A binder for this cupin domain-containing protein from Bacilli faces a mixed surface of strands and loops, where valine, isoleucine and leucine lie among charged side chains. It must cover the greasy parts without stranding charges away from water. All structures and binding outcomes here are computed, not measured.

Target sequence: MKKISTANHLGEKNKHVEKVLSLANADVVNIQLKAGEEIPEHDSKRDVVIVIRQGEVKFTVEGNEVHLREGDFLQLNPVEKHSLTAISEIDIVVFQIVAGE

Starting binder: DELAELKELLEALKNGDEDADFDIAMIKYGFYVSDVKNGTISLSDEDKEEIKQLLKEVYEKYNQ

Structure prediction before any mutation:
Amino acid sequence: MKKISTANHLGEKNKHVEKVLSLANADVVNIQLKAGEEIPEHDSKRDVVIVIRQGEVKFTVEGNEVHLREGDFLQLNPVEKHSLTAISEIDIVVFQIVAGE
Amino acid sequence: DELAELKELLEALKNGDEDADFDIAMIKYGFYVSDVKNGTISLSDEDKEEIKQLLKEVYEKYNQ
Repeated sequence: MKKISTANHLGEKNKHVEKVLSLANADVVNIQLKAGEEIPEHDSKRDVVIVIRQGEVKFTVEGNEVHLREGDFLQLNPVEKHSLTAISEIDIVVFQIVAGE
Repeated sequence: DELAELKELLEALKNGDEDADFDIAMIKYGFYVSDVKNGTISLSDEDKEEIKQLLKEVYEKYNQ
């Protein structure tokens, strides 16, 4: 059993990314952005589940805009291209899971 | 320094280091692109081209 706590890094930077847990079949990543910051379009070979811990964020997934707020989940299939823009200061947790067949 | 971390990660990926995470590298590259665009980082054209070439080599390796 492991407890993992994440510190807020936005007092010192505008953007933060950290892999906070690595399992045999998944990685857990914490991303923190100040309002207006963005992550340009990319994809992953893994299944992705995103949890909004704090704030509001706009994702664009395959050209479709999705607005998410605290407590929302977003699931992305492998190869779905996505970008995001922080509407407010945000904290998100990303699960990157080895894709099934 | 964030730029130095990005370069080290891209070089590790280029060299086939299995501990280097491609998904993390792409996120950090995105951070770099945004910082150059908004003026947070100022680099010579030569330095920008170096990073662009590293990314190209990494991308070609991971898309095979």

Substitutions are always in the binder, and each round is compared with the working design, the best so far.

## Round 1

Should D23E+K28F be avoided?

Result: Yes, predicted binding drops. On the binder's second helix, D23 bonds with target S44 and R46, while K28 lies against target V17. The variant cannot be placed reliably, and either substitution could be responsible.

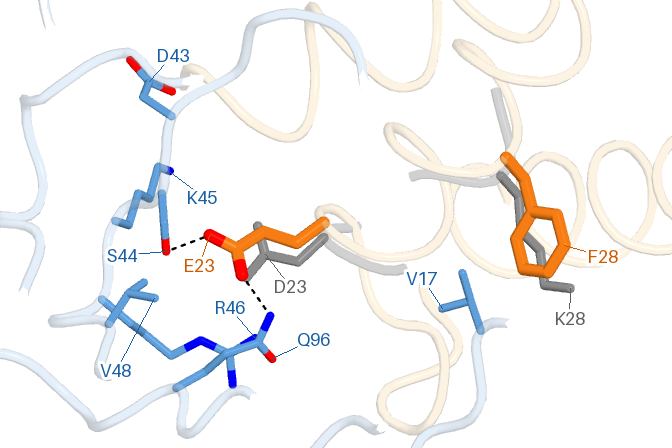
D23E+K28F near target V17, S44 and R46, with old side chains gray, new ones orange and target residues blue. Only one of the repeated predictions is pictured each time, with dashes for its possible hydrogen bonds; some don't hold up in repeat predictions, and the text doesn't count them.

## Round 2

Would G30L+I41L bind better or worse than the working design?

Result: Better, by prediction, and both substitutions are kept. Binder G30 only grazes target P40, whereas leucine covers target I39, P40 and H42, plausibly filling a nonpolar gap. The binder shifts, bringing its V33 and S34 onto target P40. Its loop position 41 makes no lasting contact, though a contribution cannot be excluded.

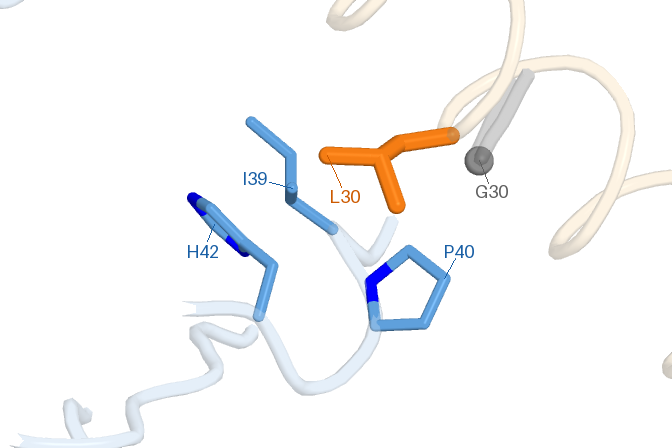
G30L beside target I39, P40 and H42.

## Round 3

What does I27V+D35E do to affinity?

Result: It lowers predicted affinity sharply. Binder I27 rests on target V17 and I31, and binder D35 pairs with target K15. No dependable pose emerges. Shortening the hydrophobic side chain or lengthening the acid may spoil the fit.

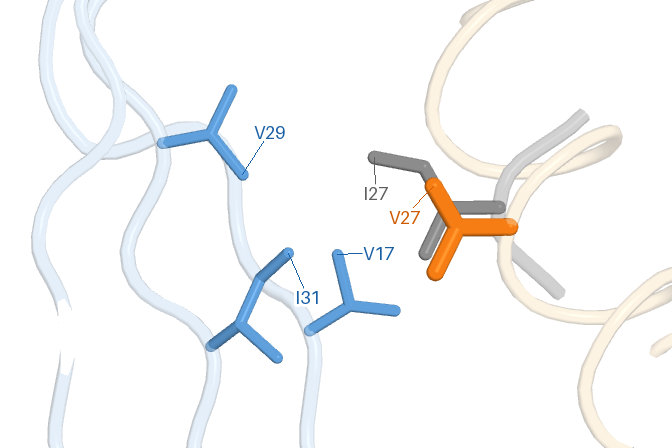
I27V near target V17, V29 and I31.

## Round 4

Does D23A+I24R make the binder stick better?

Result: No, modelled binding is far worse, with no trustworthy pose. Alanine cannot keep binder D23's salt bridges to target K19 and R46. Arginine puts a positive charge where binder I24 meets target V17, E18 and K19, possibly repelling that lysine.

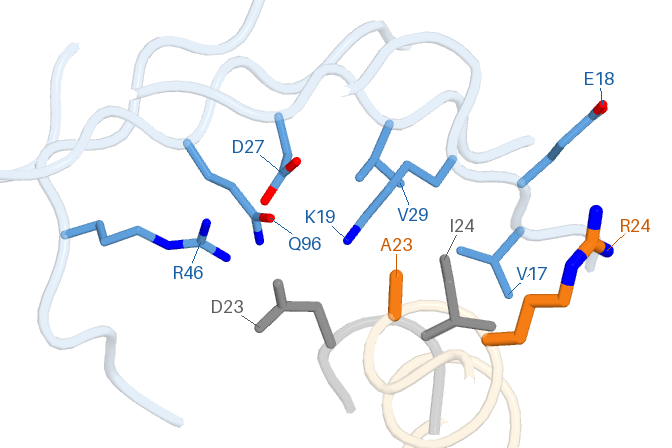
D23A+I24R laid onto the earlier pose, near target V17, K19 and R46.

## Round 5

Should K37R+N63Y be avoided?

Result: Not necessarily; the pair is predicted to be neutral, and the working design stays. Binder position 37 only skims the target with either side chain. Near the binder's end, tyrosine replaces N63's hydrogen bond to target K45 with packing, perhaps an even trade.

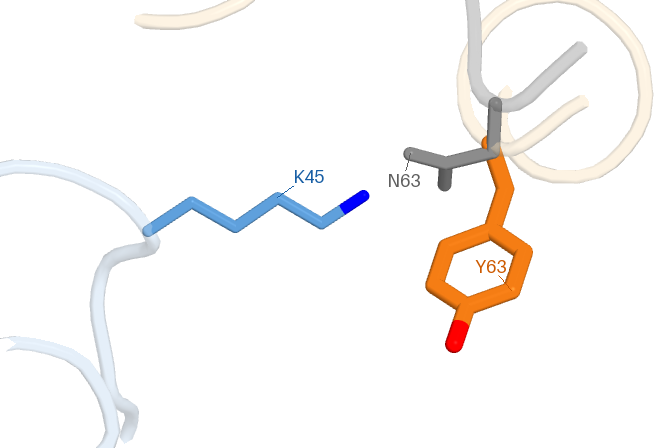
N63Y beside target K45.

## Round 6

Would D21F+I27W bind better or worse?

Result: Far worse in the prediction, which finds no convincing placement. Phenylalanine removes the salt bridge from binder loop residue D21 to target K19. Tryptophan may also be too bulky for binder I27's place against target V17 and I31.

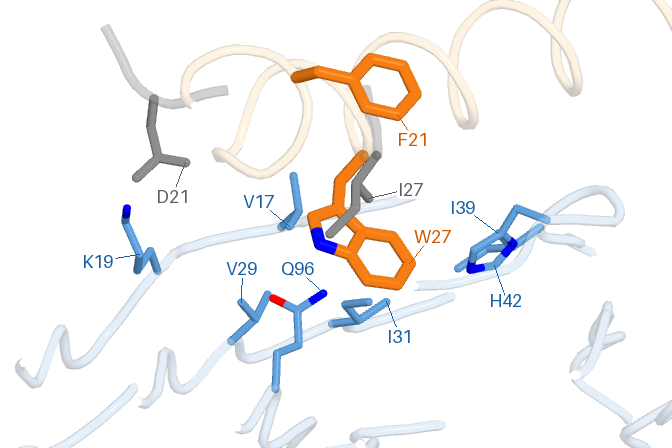
D21F+I27W near target V17, K19 and I31.

## Round 7

What does D23S+F31I do to affinity?

Result: Computed affinity falls steeply, and the pose is uncertain. Serine gives up binder D23's charge pairing. Binder F31 spreads across target K15, H16, V17, L33 and I39, a patch that a smaller, branched isoleucine may cover poorly.

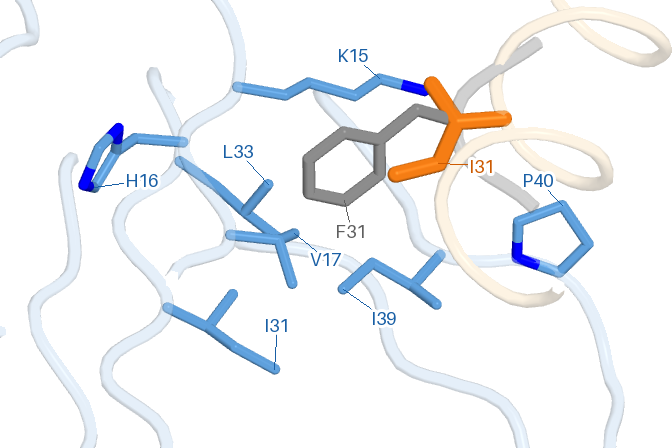
F31I among target K15, H16, V17, L33 and I39.

## Round 8

Does D23E+L55Y make the binder stick better?

Result: Yes, predicted binding improves, and both substitutions carry forward. Binder E23 merely brushes target Q96, losing the salt bridges to target K19 and R46 but escaping the like charge of target D27. Binder Y55, on the third helix, has no stable target contact, while binder N63 now packs against target K45 with a backbone hydrogen bond. The contacts do not settle which change helps, but round 1's loss now looks more likely to involve K28F.

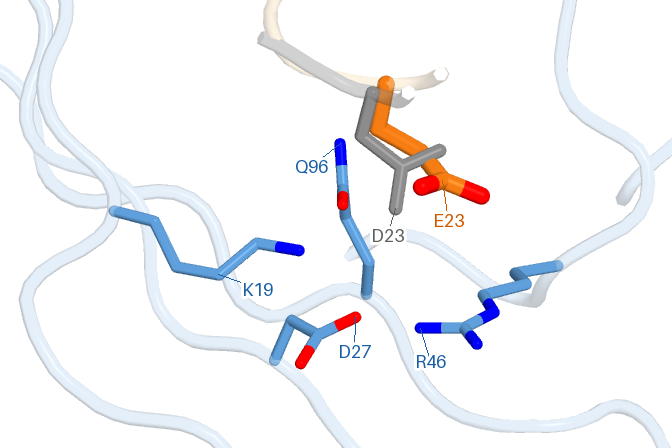
D23E near target K19, D27, R46 and Q96.

## Round 9

Should E2R+S34G be avoided?

Result: Yes, predicted binding drops greatly. Binder R2 gains a hydrogen bond to target N14, but glycine loses binder S34's bond to the backbone of target E38 and most of its contact with target P40. Glycine may also loosen the helix.

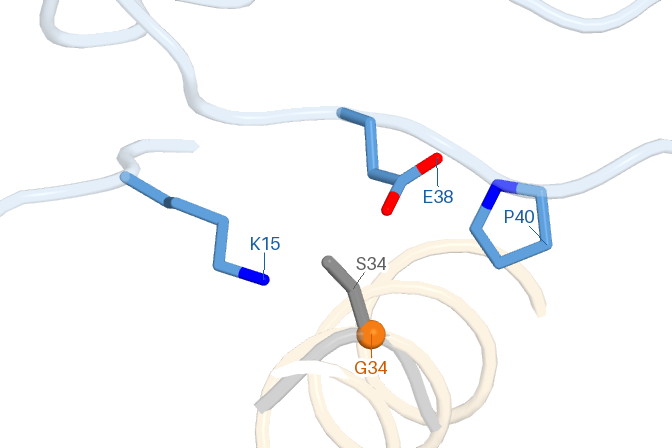
S34G near target K15, E38 and P40.

## Round 10

Would E23D+F31M bind better or worse?

Result: Much worse, as modelled. Binder D23 regains its salt bridge to target R46, along with its closeness to the acidic target D27. Binder M31 adds a backbone hydrogen bond to target K15 but loses the ring's contact with target H16 and L33. Either change could cost binding.

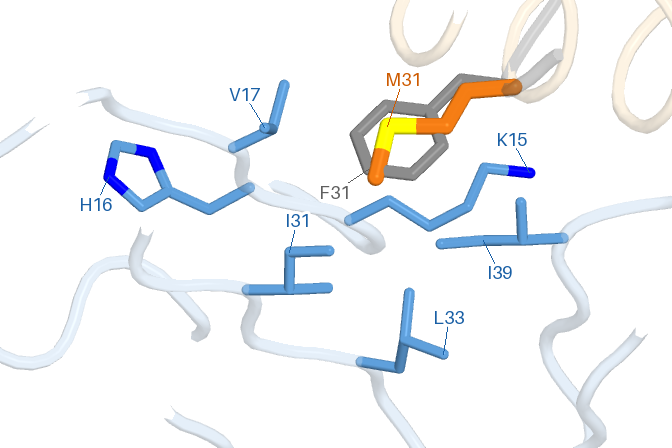
F31M near target K15, H16, V17 and L33.

## Round 11

What does E23F+F31L do to affinity?

Result: It lowers expected affinity. Binder F23 gains packing against target V29 and Q96, but binder L31 no longer reaches target H16 or V17. The new packing may offset only part of that loss.

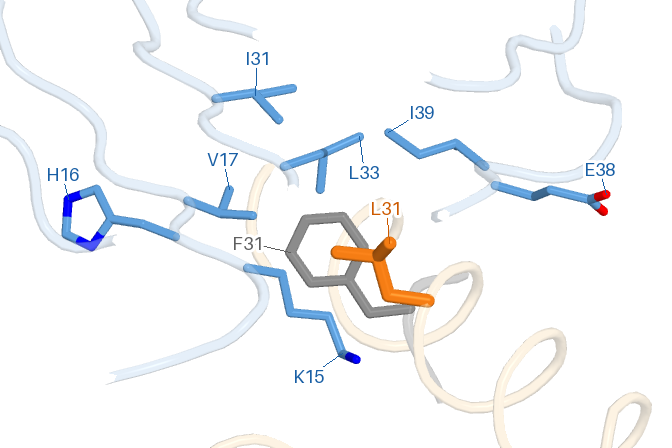
F31L near target H16, V17, L33 and I39.

## Round 12

Does F31M+Q64A make the binder stick better?

Result: No, computed binding is far weaker. Methionine again misses target H16 and L33, and the binder shifts, losing packing at its I27, K28 and L30 while its E23 gains polar contacts. Binder Q64 only grazed target K45, so F31M is the likelier cause.

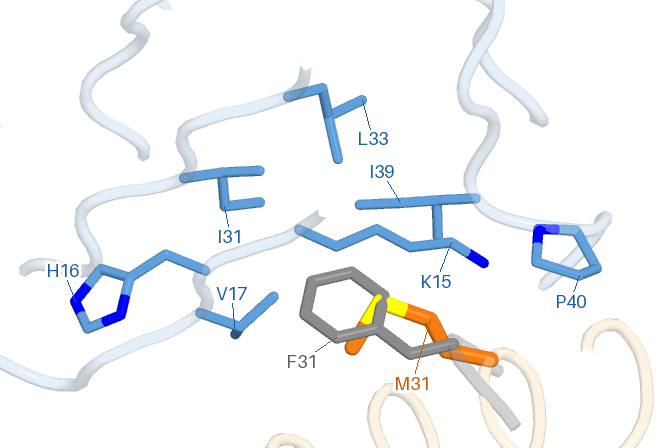
F31M near target H16, V17, L33 and I39.

## Round 13

Should D21E+F31Y be avoided?

Result: Yes, predicted binding falls heavily. Binder E21 keeps the salt bridge to target K19. Binder Y31 retains the ring's contacts and adds hydrogen bonds to target K15 and H16, though binder N63 loses its bond to target K45. These contacts do not explain so large a drop; burying the hydroxyl may be costly.

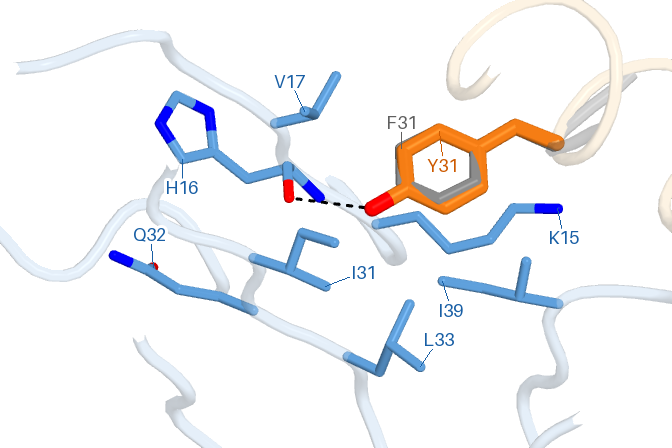
F31Y among target K15, H16, V17, L33 and I39.

## Round 14

Would I24N+L30M bind better or worse?

Result: Far worse, by prediction. Binder I24 sits against target K19 and V29, whereas the polar asparagine makes only glancing contact. Binder M30 keeps leucine's partners, so lost packing at position 24 seems the likelier cause, although binder S34 also slips off target P40.

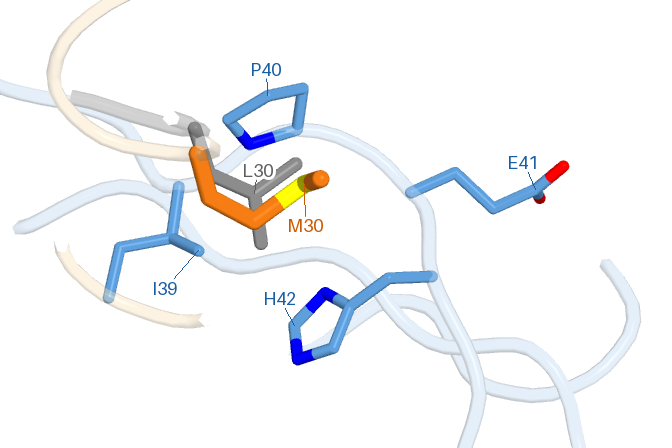
L30M beside target I39, P40 and H42.

## Round 15

What does I24D+F31Q do to affinity?

Result: It cuts predicted affinity severely, leaving no reliable pose. Both substitutions put polar groups where the binder covered nonpolar surface, including target V29, L33 and I39. Shedding water there is probably expensive.

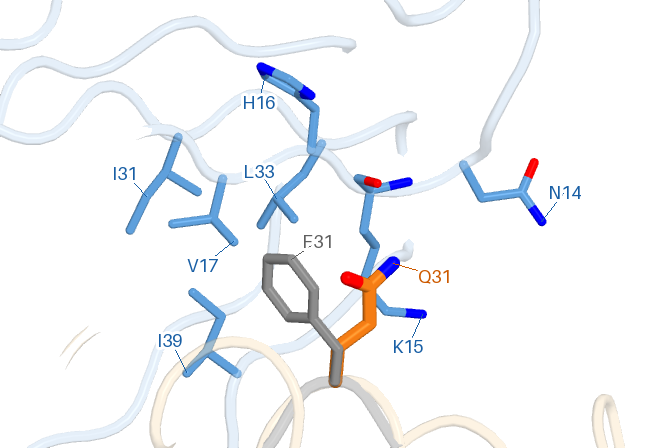
F31Q laid onto the earlier pose, near target V17, L33 and I39.

## Round 16

Does F31H+N63V make the binder stick better?

Result: No, modelled binding is much worse and the placement doubtful. Histidine offers a smaller, more polar ring than binder F31, and valine may disturb binder N63's fit against target K45. Their effects cannot be separated.

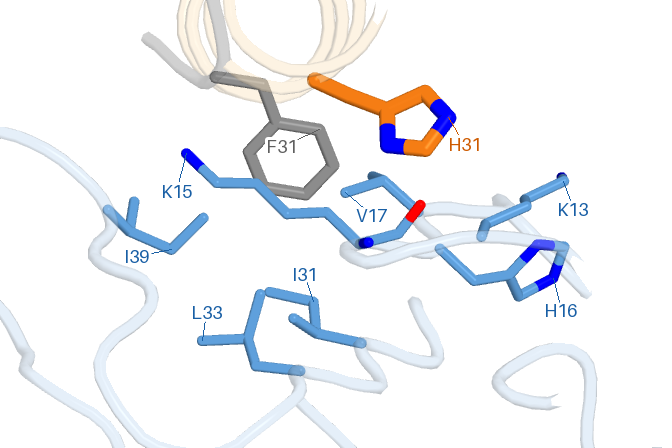
F31H near target K15, H16, V17, L33 and I39.

## What the target wants

The best design carries D23E+G30L+I41L+L55Y. It is predicted to bind far better than the start, with a confidently modelled interface.

Final binder: DELAELKELLEALKNGDEDADFEIAMIKYLFYVSDVKNGTLSLSDEDKEEIKQLYKEVYEKYNQ

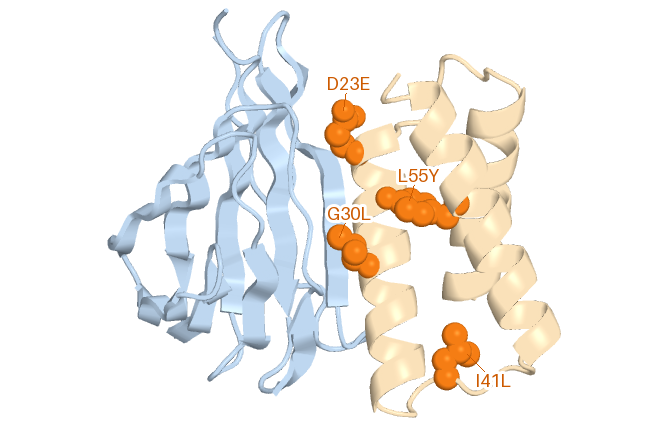
The final complex, with the target pale blue, the binder pale orange and side chains that differ from the start as orange spheres.

The predictions favor a hydrophobic face on the binder's second helix: I24 against target K19 and V29, I27 against target V17 and I31, L30 over target I39, P40 and H42, and F31 across target K15, H16, V17, L33 and I39. Every variant replacing binder F31 fares worse, even with tyrosine, though each carries a second substitution.

Around this face, the favored binder has acids at 21 and 35 for target K19 and K15, serine at 34 for the backbone of target E38, lysine at 28 along target V17, and asparagine at 63 beside target K45. Glutamate suits binder position 23 without needing a salt bridge.

The predictions argue against polar side chains at binder position 24, resizing I27, replacing F31 and putting glycine at 34, with the caution that all were tested in pairs. Added hydrogen bonds do not reliably make up for lost nonpolar packing.